Designing a minibinder for a Bacteroides fragilis DUF6973 protein

The target is a DUF6973 domain-containing protein from Bacteroides fragilis, and the sequence used here may be a single domain of it.

Target sequence: MQHPQVIKKFHDNARKASEAAKKFPGQHNGEGDAVRHVYWSALNTLSENANLAKEFGDAHEQNPGQDIAEKNMDLFNNSIGYQLGDLAKQNKWSEERLFKEIIKYKNDKKLQTKLHP

Starting binder, 93 residues: DKFNEGVLDSPESDGLSFGDVDVLTEAYVEFYKRELKKNGGKLSKEKKKSLRKNLKKLKKFLKKFKKQKPSKSELKSINYLMKQIDKVLKEIS

The two are predicted to dock like this:
């Protein structure tokens, strides 16, 4: 496995997820934050696999810049991302189709969009 | 020759935001840990050289961000990332 290629891909996915989430309110622990975490985790799963995406997602959430409520919200949304990324891989969805499913999850209130539900 | 260039060797890497540096630092550290597990605690000379170069560049960005009046949360993250870099650099010296 070529670590520089995976690093570049996950970094590109992070930029993609941030850009796609900008149109939603709540960029910090709200709706946009939730969409960003789900899409990043899903894109990493789609481009590599869920196990590797989870390793990176878990390591990212160990950064002490967030409190425990913020970490728990992000871990919950990340887990949805891994599931939807696997679904996208199984069904050979485009990234656009995957994003539409994430938005459906948001509209169906299946994402965590507040620190304390 | 994409394999021999790290993500940080391109001209685009000069414009990295804090978010970029955060994700990249965590990725390089995580792949270092993964490579050690996979290879019985050894990295090739080439991989050590590349990792050292990339981590030093990321540390330079973090030092720059630290001088730009980060929030308390951002400063805590910056210090954490610099500590992770220093640990890896010491281990591969």
């Amino acid at each position: 496995m070529q670590h520089p290629q995976v690093i570049k891909k996950f970094h590109d996915n992070a930029r993609k997820a941030s850009e796609a989430a900008k149109k939603f309110p709540g960029q910090h622990n709200g709706e946009g934050d939730a969409v960003r975490h789900v899409y990043w985790s899903a894109l990493n799963t789609l481009s590599e696999n869920a196990n590797l995406a989870k390793e990176f997602g878990d390591a990212h959430e160990q950064n002490p810049g967030q409190d425990i409520a913020e970490k728990n919200m992000d871990l919950f949304n990340n887990s949805i991302g891994y599931q939807l990324g696997d679904l996208a891989k199984q069904n050979k969805w485009s990234e656009e189709r995957l994003f539409k499913e994430i938005i459906k999850y948001k509209n169906d209130k299946k994402l965590q969009t507040k620190l304390h539900p | 020759d994409k394999f021999n260039e790290g993500v940080l060797d391109s001209p685009e890497s000069d414009g990295l935001s804090f978010g970029d540096v955060d994700v990249l630092t965590e990725a390089y550290v995580e792949f270092y840990k993964r490579e050690l597990k996979k290879n019985g605690g050894k990295l090739s000379k080439e991989k050590k050289k590349s990792l050292r170069k990339n981590l030093k560049k990321l540390k330079k960005f973090l030092k720059k961000f630290k001088k730009q009046k980060p929030s308390k949360s951002e400063l805590k993250s910056i210090n954490y990332l610099m500590k992770q870099i220093d640990k890896v650099l010491k281990e591969i010296s």

The target's site is largely helical. It combines a hydrophobic patch (Val6, Ile7, Leu52, Phe56) with polar and charged side chains (His11, Arg15, Glu55, His60) and a loop running through Asn63, Pro64 and Gly65. The binder lays helix 2 across the helical surface, while its helix 4 meets the loop. Every structure and binding effect described here is computed, and none is measured. Each round mutates the baseline, meaning the best design so far.

1. What happens when the binder takes Ala27Arg, in helix 2? Result: predicted binding is much weaker. Ala27 nestles against the target's Ile7 and Phe56, and the arginine variant cannot be placed reliably on the target. A long, charged side chain probably fits poorly in a hydrophobic space suited to a methyl group.

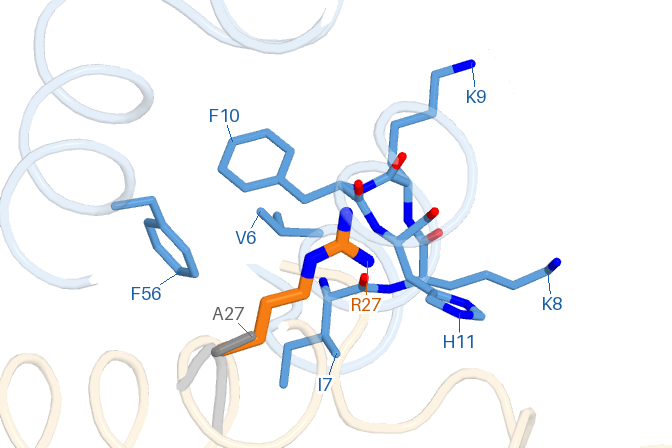
Ala27Arg is overlaid on the baseline pose near target Ile7, Phe10, His11 and Phe56, with the old side chain gray, the new one orange and target residues blue. Each close-up shows one of several predicted models, with close polar atoms joined by dashes; the text follows the consensus of the predictions, so the two can differ.

2. How does Phe3Thr/Tyr28Thr, in the opening loop and helix 2, compare? Result: predicted binding is far weaker, and no dependable complex emerges. In the baseline, Tyr28 rests on the target's Ile7, while Phe3 only grazes its Gln2. Losing the aromatic cover over Ile7 is a plausible cause, though the mutations are not tested separately.

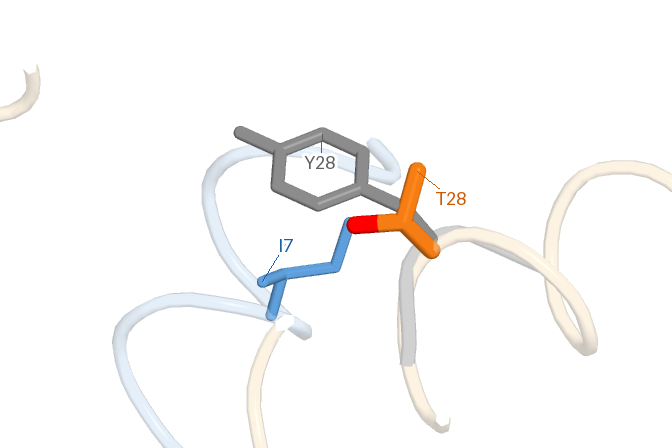
Tyr28Thr is overlaid on the baseline pose beside target Ile7.

3. What does Asp20Leu/Asp22Gly do in helix 2? Result: it makes predicted binding much weaker, leaving the binding mode uncertain. Asp20 hydrogen-bonds to the target's His11 and forms a salt bridge with its Arg15, and leucine can do neither. Asp22 only brushes target His60 and Asn63, but glycine can loosen a helix, so either mutation may contribute.

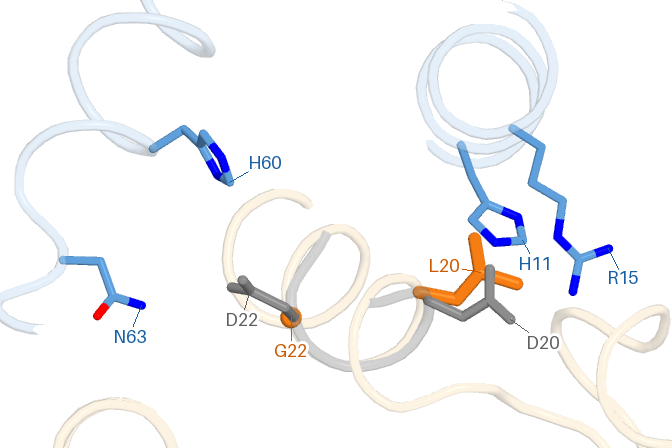
Asp20Leu/Asp22Gly is overlaid on the baseline pose with target His11, Arg15, His60 and Asn63.

4. How does the binder respond to Leu81Phe in helix 4? Result: predicted binding becomes much weaker. Leu81 makes only glancing contact with the target's Asn63, and the variant has no trustworthy placement. That contact does not explain the loss, although the larger ring might disturb the binder's own packing.

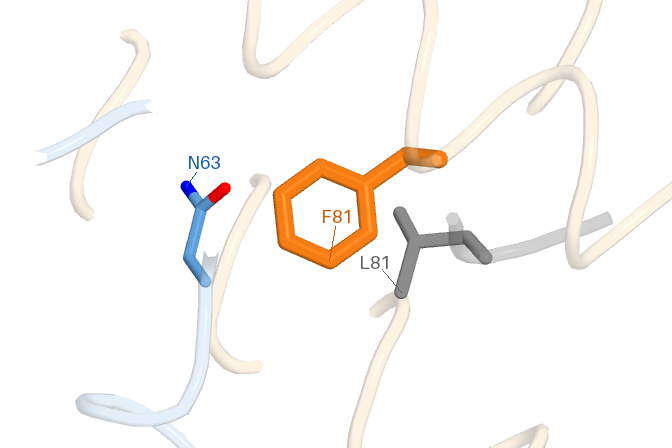
Leu81Phe is shown beside target Asn63.

5. What follows from the charge reversal Lys76Glu, also in helix 4? Result: far weaker predicted binding. Lys76 just reaches the target's Pro64, and the arrangement with glutamate is unresolved. The lysine has no salt bridge with the target to lose, so the contacts leave this outcome unexplained.

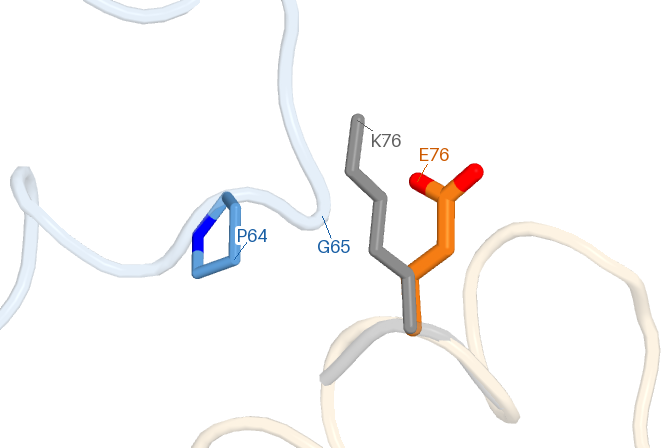
Lys76Glu is overlaid on the baseline pose near target Pro64 and Gly65.

6. What is the effect of the loop mutations Lys2Pro/Leu16Tyr? Result: predicted binding is stronger, and both enter the baseline. Where Leu16 only skims the target's Arg15, Tyr16 lies against His11 and Arg15, whose flat groups suit an aromatic partner. Lys2 has no lasting contact, whereas Pro2 lightly touches target Pro4 and Ile7. The binder's Glu5 also settles against target Gln5 and Ile7, hydrogen-bonding to the Ile7 backbone. The gain could come from the ring, a stiffer loop, or both.

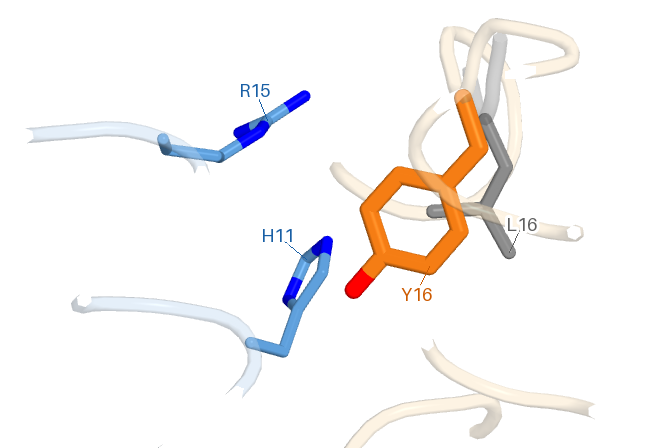
Leu16Tyr is shown with target His11 and Arg15.

7. How does Asp20Glu/Asp22Thr fare in helix 2? Result: predicted binding is much weaker. Glu20 keeps the hydrogen bond to target His11 and the salt bridge to Arg15, but its packing shifts from the histidine to the arginine. Thr22, like Asp22, hardly reaches target His60 and Asn63. These modest changes explain little; glutamate's extra length or threonine's poor fit to helices may matter.

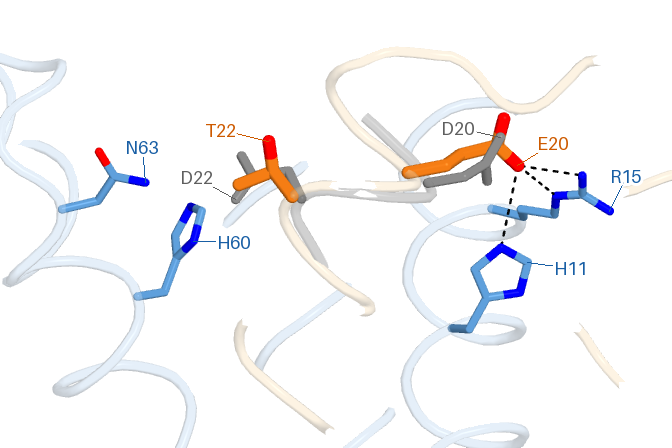
Asp20Glu/Asp22Thr is shown with target His11, Arg15, His60 and Asn63.

8. What happens with Tyr16Ile/Tyr28Glu, in a loop and helix 2? Result: the pair gives far weaker predicted binding and no reliable pose. It removes the ring lying on target His11 and Arg15, and puts a charge where Tyr28 covers target Ile7. Either could be costly, in keeping with rounds 2 and 6, but neither is isolated.

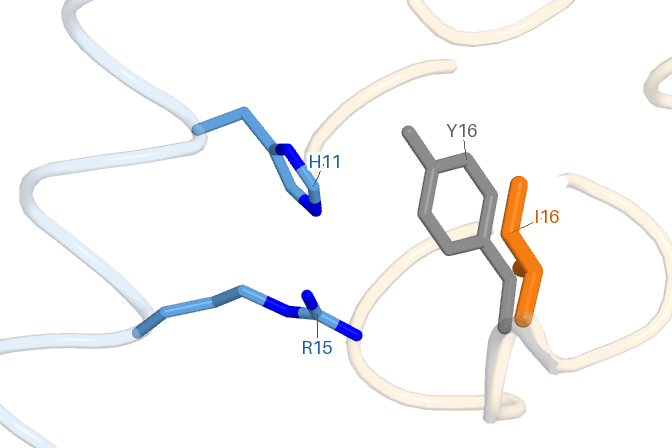
Tyr16Ile is overlaid on the baseline pose near target His11 and Arg15.

9. What does Leu81Met do in helix 4? Result: predicted binding is much weaker. Methionine, like leucine, scarcely meets the target's Asn63, and the binder's Val23 even gains contact with target Trp40. The interface does not account for the drop. Since both phenylalanine and methionine fare badly, leucine's particular shape may support the binder's fold.

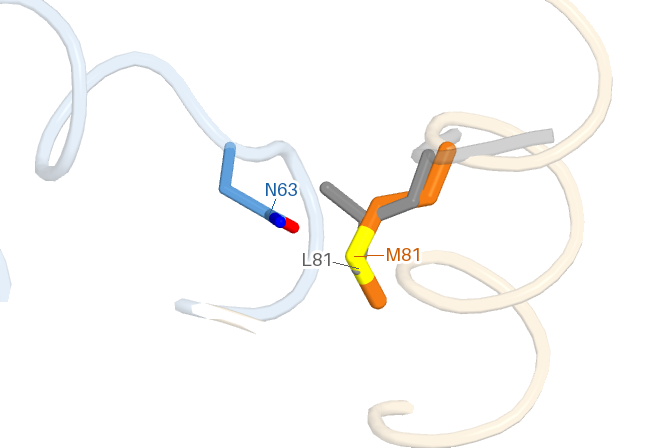
Leu81Met is shown beside target Asn63.

10. How does Glu35Leu, in helix 2, affect the design? Result: predicted binding is far weaker, with no convincing placement on the target. Glu35 hydrogen-bonds to target His3 in the starting design but has no persistent partner in the current baseline. Direct contacts therefore offer no clear reason, though the position may need a polar or charged side chain.

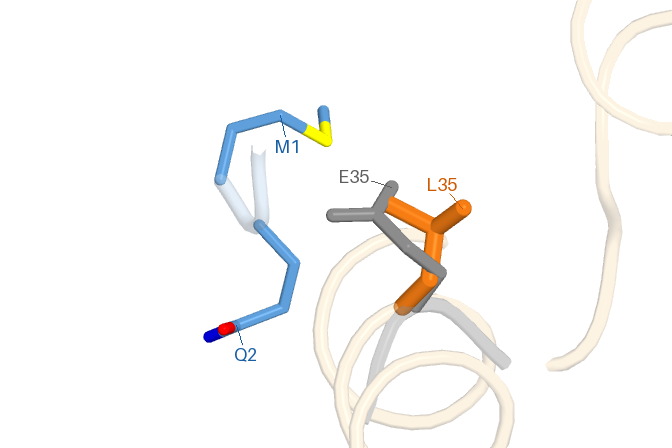
Glu35Leu is shown near target Met1 and Gln2.

11. What comes of Glu30Phe, in the same helix? Result: predicted binding is stronger, and the mutation is kept. Glu30 touches the target's Phe56 but holds its negative charge near target Glu55. Phe30 fits against Leu52, Glu55 and Phe56, so it probably both relieves repulsion and covers more of the hydrophobic patch. The binder's Val23 also reaches target Trp40, although round 9 shows that this contact alone guarantees nothing.

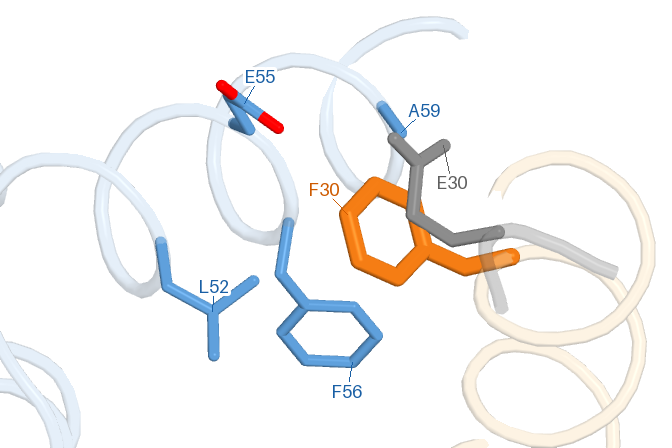
Glu30Phe is shown with target Leu52, Glu55, Phe56 and Ala59.

12. How does Tyr16Asn/Phe31Tyr, in a loop and helix 2, compare? Result: predicted binding is weaker. In this baseline Tyr16 leans on target His11, whereas Asn16 merely grazes Arg15. Phe31 sits among target Val6, Ile7, Phe10 and Leu52, and Tyr31 retains only Val6 and Ile7. Both positions lose packing, so this round cannot say which matters more.

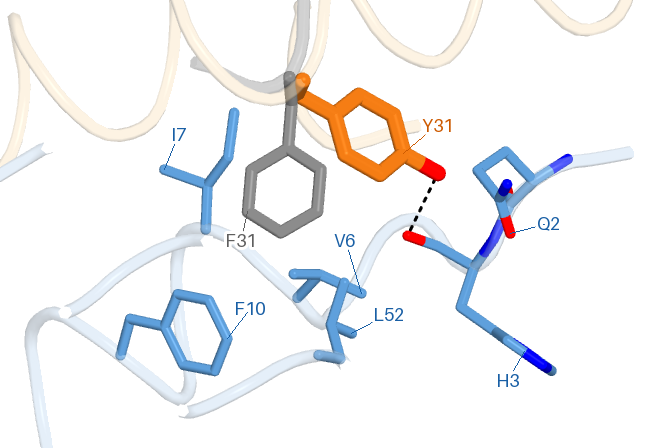
Phe31Tyr is shown with nearby target residues, including Val6, Ile7, Phe10 and Leu52.

13. What happens when helix 2 carries Val23Tyr/Phe30Tyr? Result: much weaker predicted binding. Val23 fits against target His11, Ala14 and Trp40; Tyr23 gives up Ala14 and extends to Phe10 and Phe56. Tyr30 gains a hydrogen bond to target Glu55 but leaves Leu52. The binder's Phe31 also loses target Phe10, which suggests that the added bulk displaces existing packing, though neither mutation can be singled out.

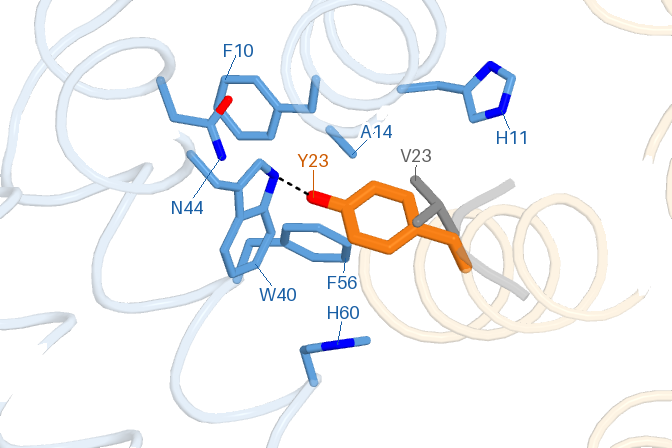
Val23Tyr is shown among target residues including Phe10, His11, Ala14, Trp40 and Phe56.

14. What is the effect of Glu5Thr/Asp22Glu, in the opening loop and helix 2? Result: predicted binding grows stronger, and both mutations join the baseline. Thr5 stays against target Gln5 and Ile7, but lacks Glu5's packing with Lys8 and its hydrogen bonds to the Ile7 and Lys8 backbone. Asp22 only brushes target His60, while the longer Glu22 hydrogen-bonds to Asn63. That extra reach is a plausible source of the gain, but Thr5 may contribute too.

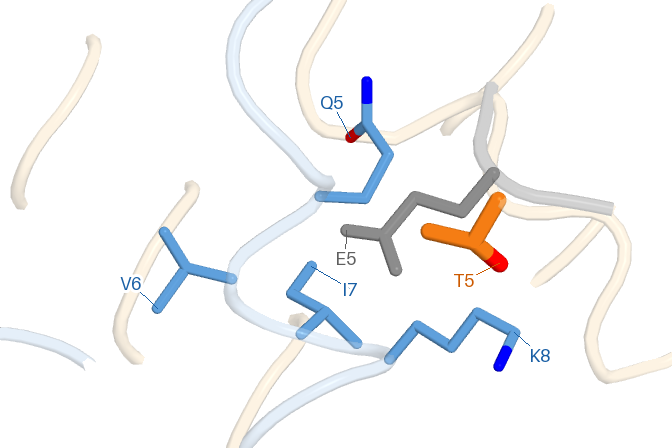
Glu5Thr is shown with target Gln5, Val6, Ile7 and Lys8.

15. What does Phe31Tyr do on its own? Result: predicted binding is essentially unchanged, and the baseline keeps Phe31. Tyrosine again holds target Val6 and Ile7 while losing Phe10 and Leu52, so either ring seems acceptable. This points to Tyr16Asn as the likelier cause of the loss in round 12, although the baselines differ.

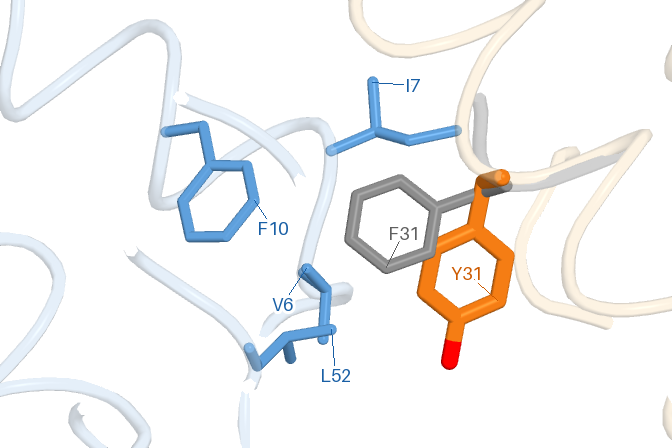
Phe31Tyr is shown with target Val6, Ile7, Phe10 and Leu52.

16. How does Glu12Ser/Phe30Ile, in helices 1 and 2, fare? Result: predicted binding is weaker. Ser12 loses the salt bridge that Glu12 makes with target Arg15. Ile30 keeps target Phe56 but exchanges Leu52 and Glu55 for Ala59. Elsewhere, binder Tyr16 and Asp20 lose their packing and hydrogen bond, respectively, with target His11, and binder Phe3 leaves target Ile7. New contacts, including a hydrogen bond from the binder's Gly15 backbone to Arg15, apparently do not compensate.

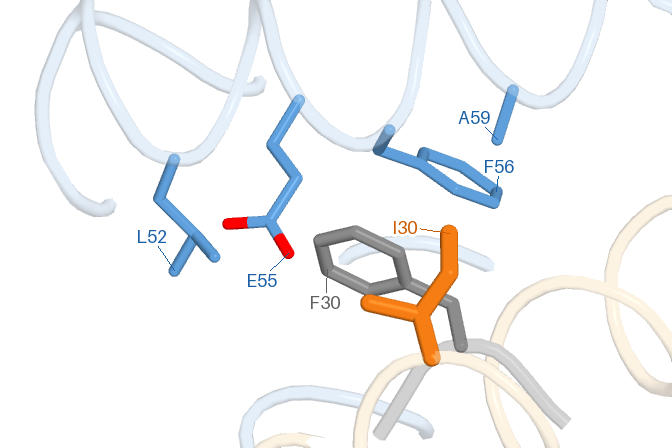
Phe30Ile is shown with target Leu52, Glu55, Phe56 and Ala59.

17. What follows from Glu12Asp/Ser77Gln, in helices 1 and 4? Result: predicted binding stays about level, and the baseline stands. The shorter Asp12 loses the salt bridge to target Arg15, while Gln77 trades serine's hydrogen bond to target Asn63 for packing against Asn63 and Gly65. Neither original interaction looks essential, although opposing effects could cancel. This hints that Phe30Ile matters more in round 16.

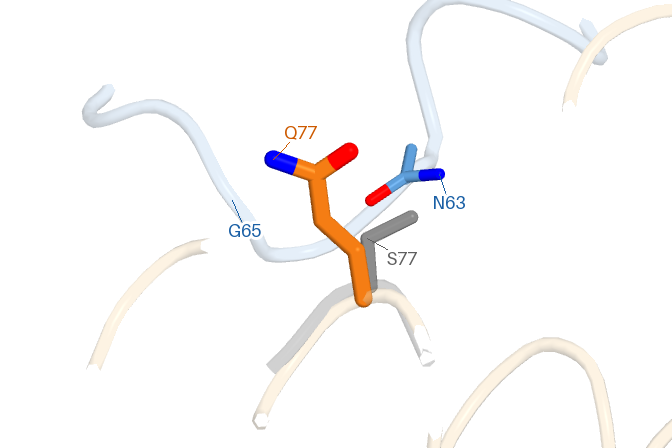
Ser77Gln is shown with target Asn63 and Gly65.

The best design overall is the baseline from round 14, carrying Lys2Pro/Glu5Thr/Leu16Tyr/Asp22Glu/Glu30Phe. Its predicted binding is much stronger than the starting design's, and its interface is modelled with confidence.

Final binder sequence: DPFNTGVLDSPESDGYSFGDVEVLTEAYVFFYKRELKKNGGKLSKEKKKSLRKNLKKLKKFLKKFKKQKPSKSELKSINYLMKQIDKVLKEIS

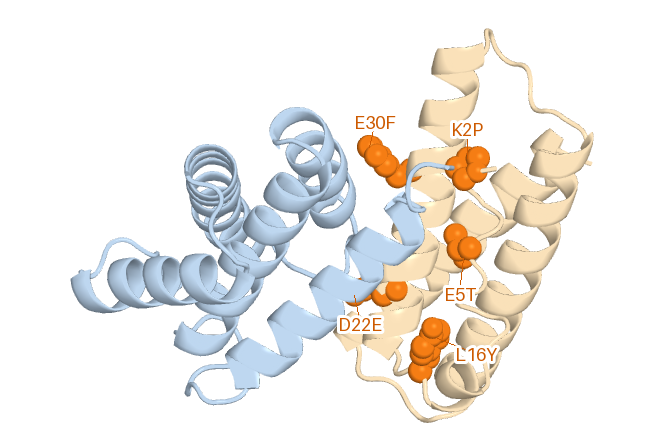
The final complex is shown with the target pale blue, the binder pale orange and the side chains that differ from the start as orange spheres.

For this target, the predictions favor a binder whose helix 2 covers the hydrophobic patch with side chains of matched size. That means a small Ala27 against target Ile7 and Phe56, Tyr28 over Ile7, Phe30 across Leu52, Glu55 and Phe56, and phenylalanine or tyrosine at position 31 beside Val6 and Ile7. A compact Val23 fills the space by target His11, Ala14 and Trp40.

Around that core, they favor an aromatic Tyr16 on target His11, a short acidic Asp20 linking His11 and Arg15, and Glu22 reaching Asn63, along with Pro2 and Thr5 in the binder's opening loop. These preferences, like those at positions 23 and 28, rest on paired mutations. Binder Glu26, Arg34, Ser73 and Tyr80 also contact the target but are untested, while positions 12 and 77 appear to allow some variation.

The predictions argue against a bulky charged residue at binder position 27, an acid at position 30 beside target Glu55, and added bulk that displaces existing packing. They also favor leaving Glu35, Lys76 and Leu81 alone: a residue that hardly touches the target is not necessarily free to change.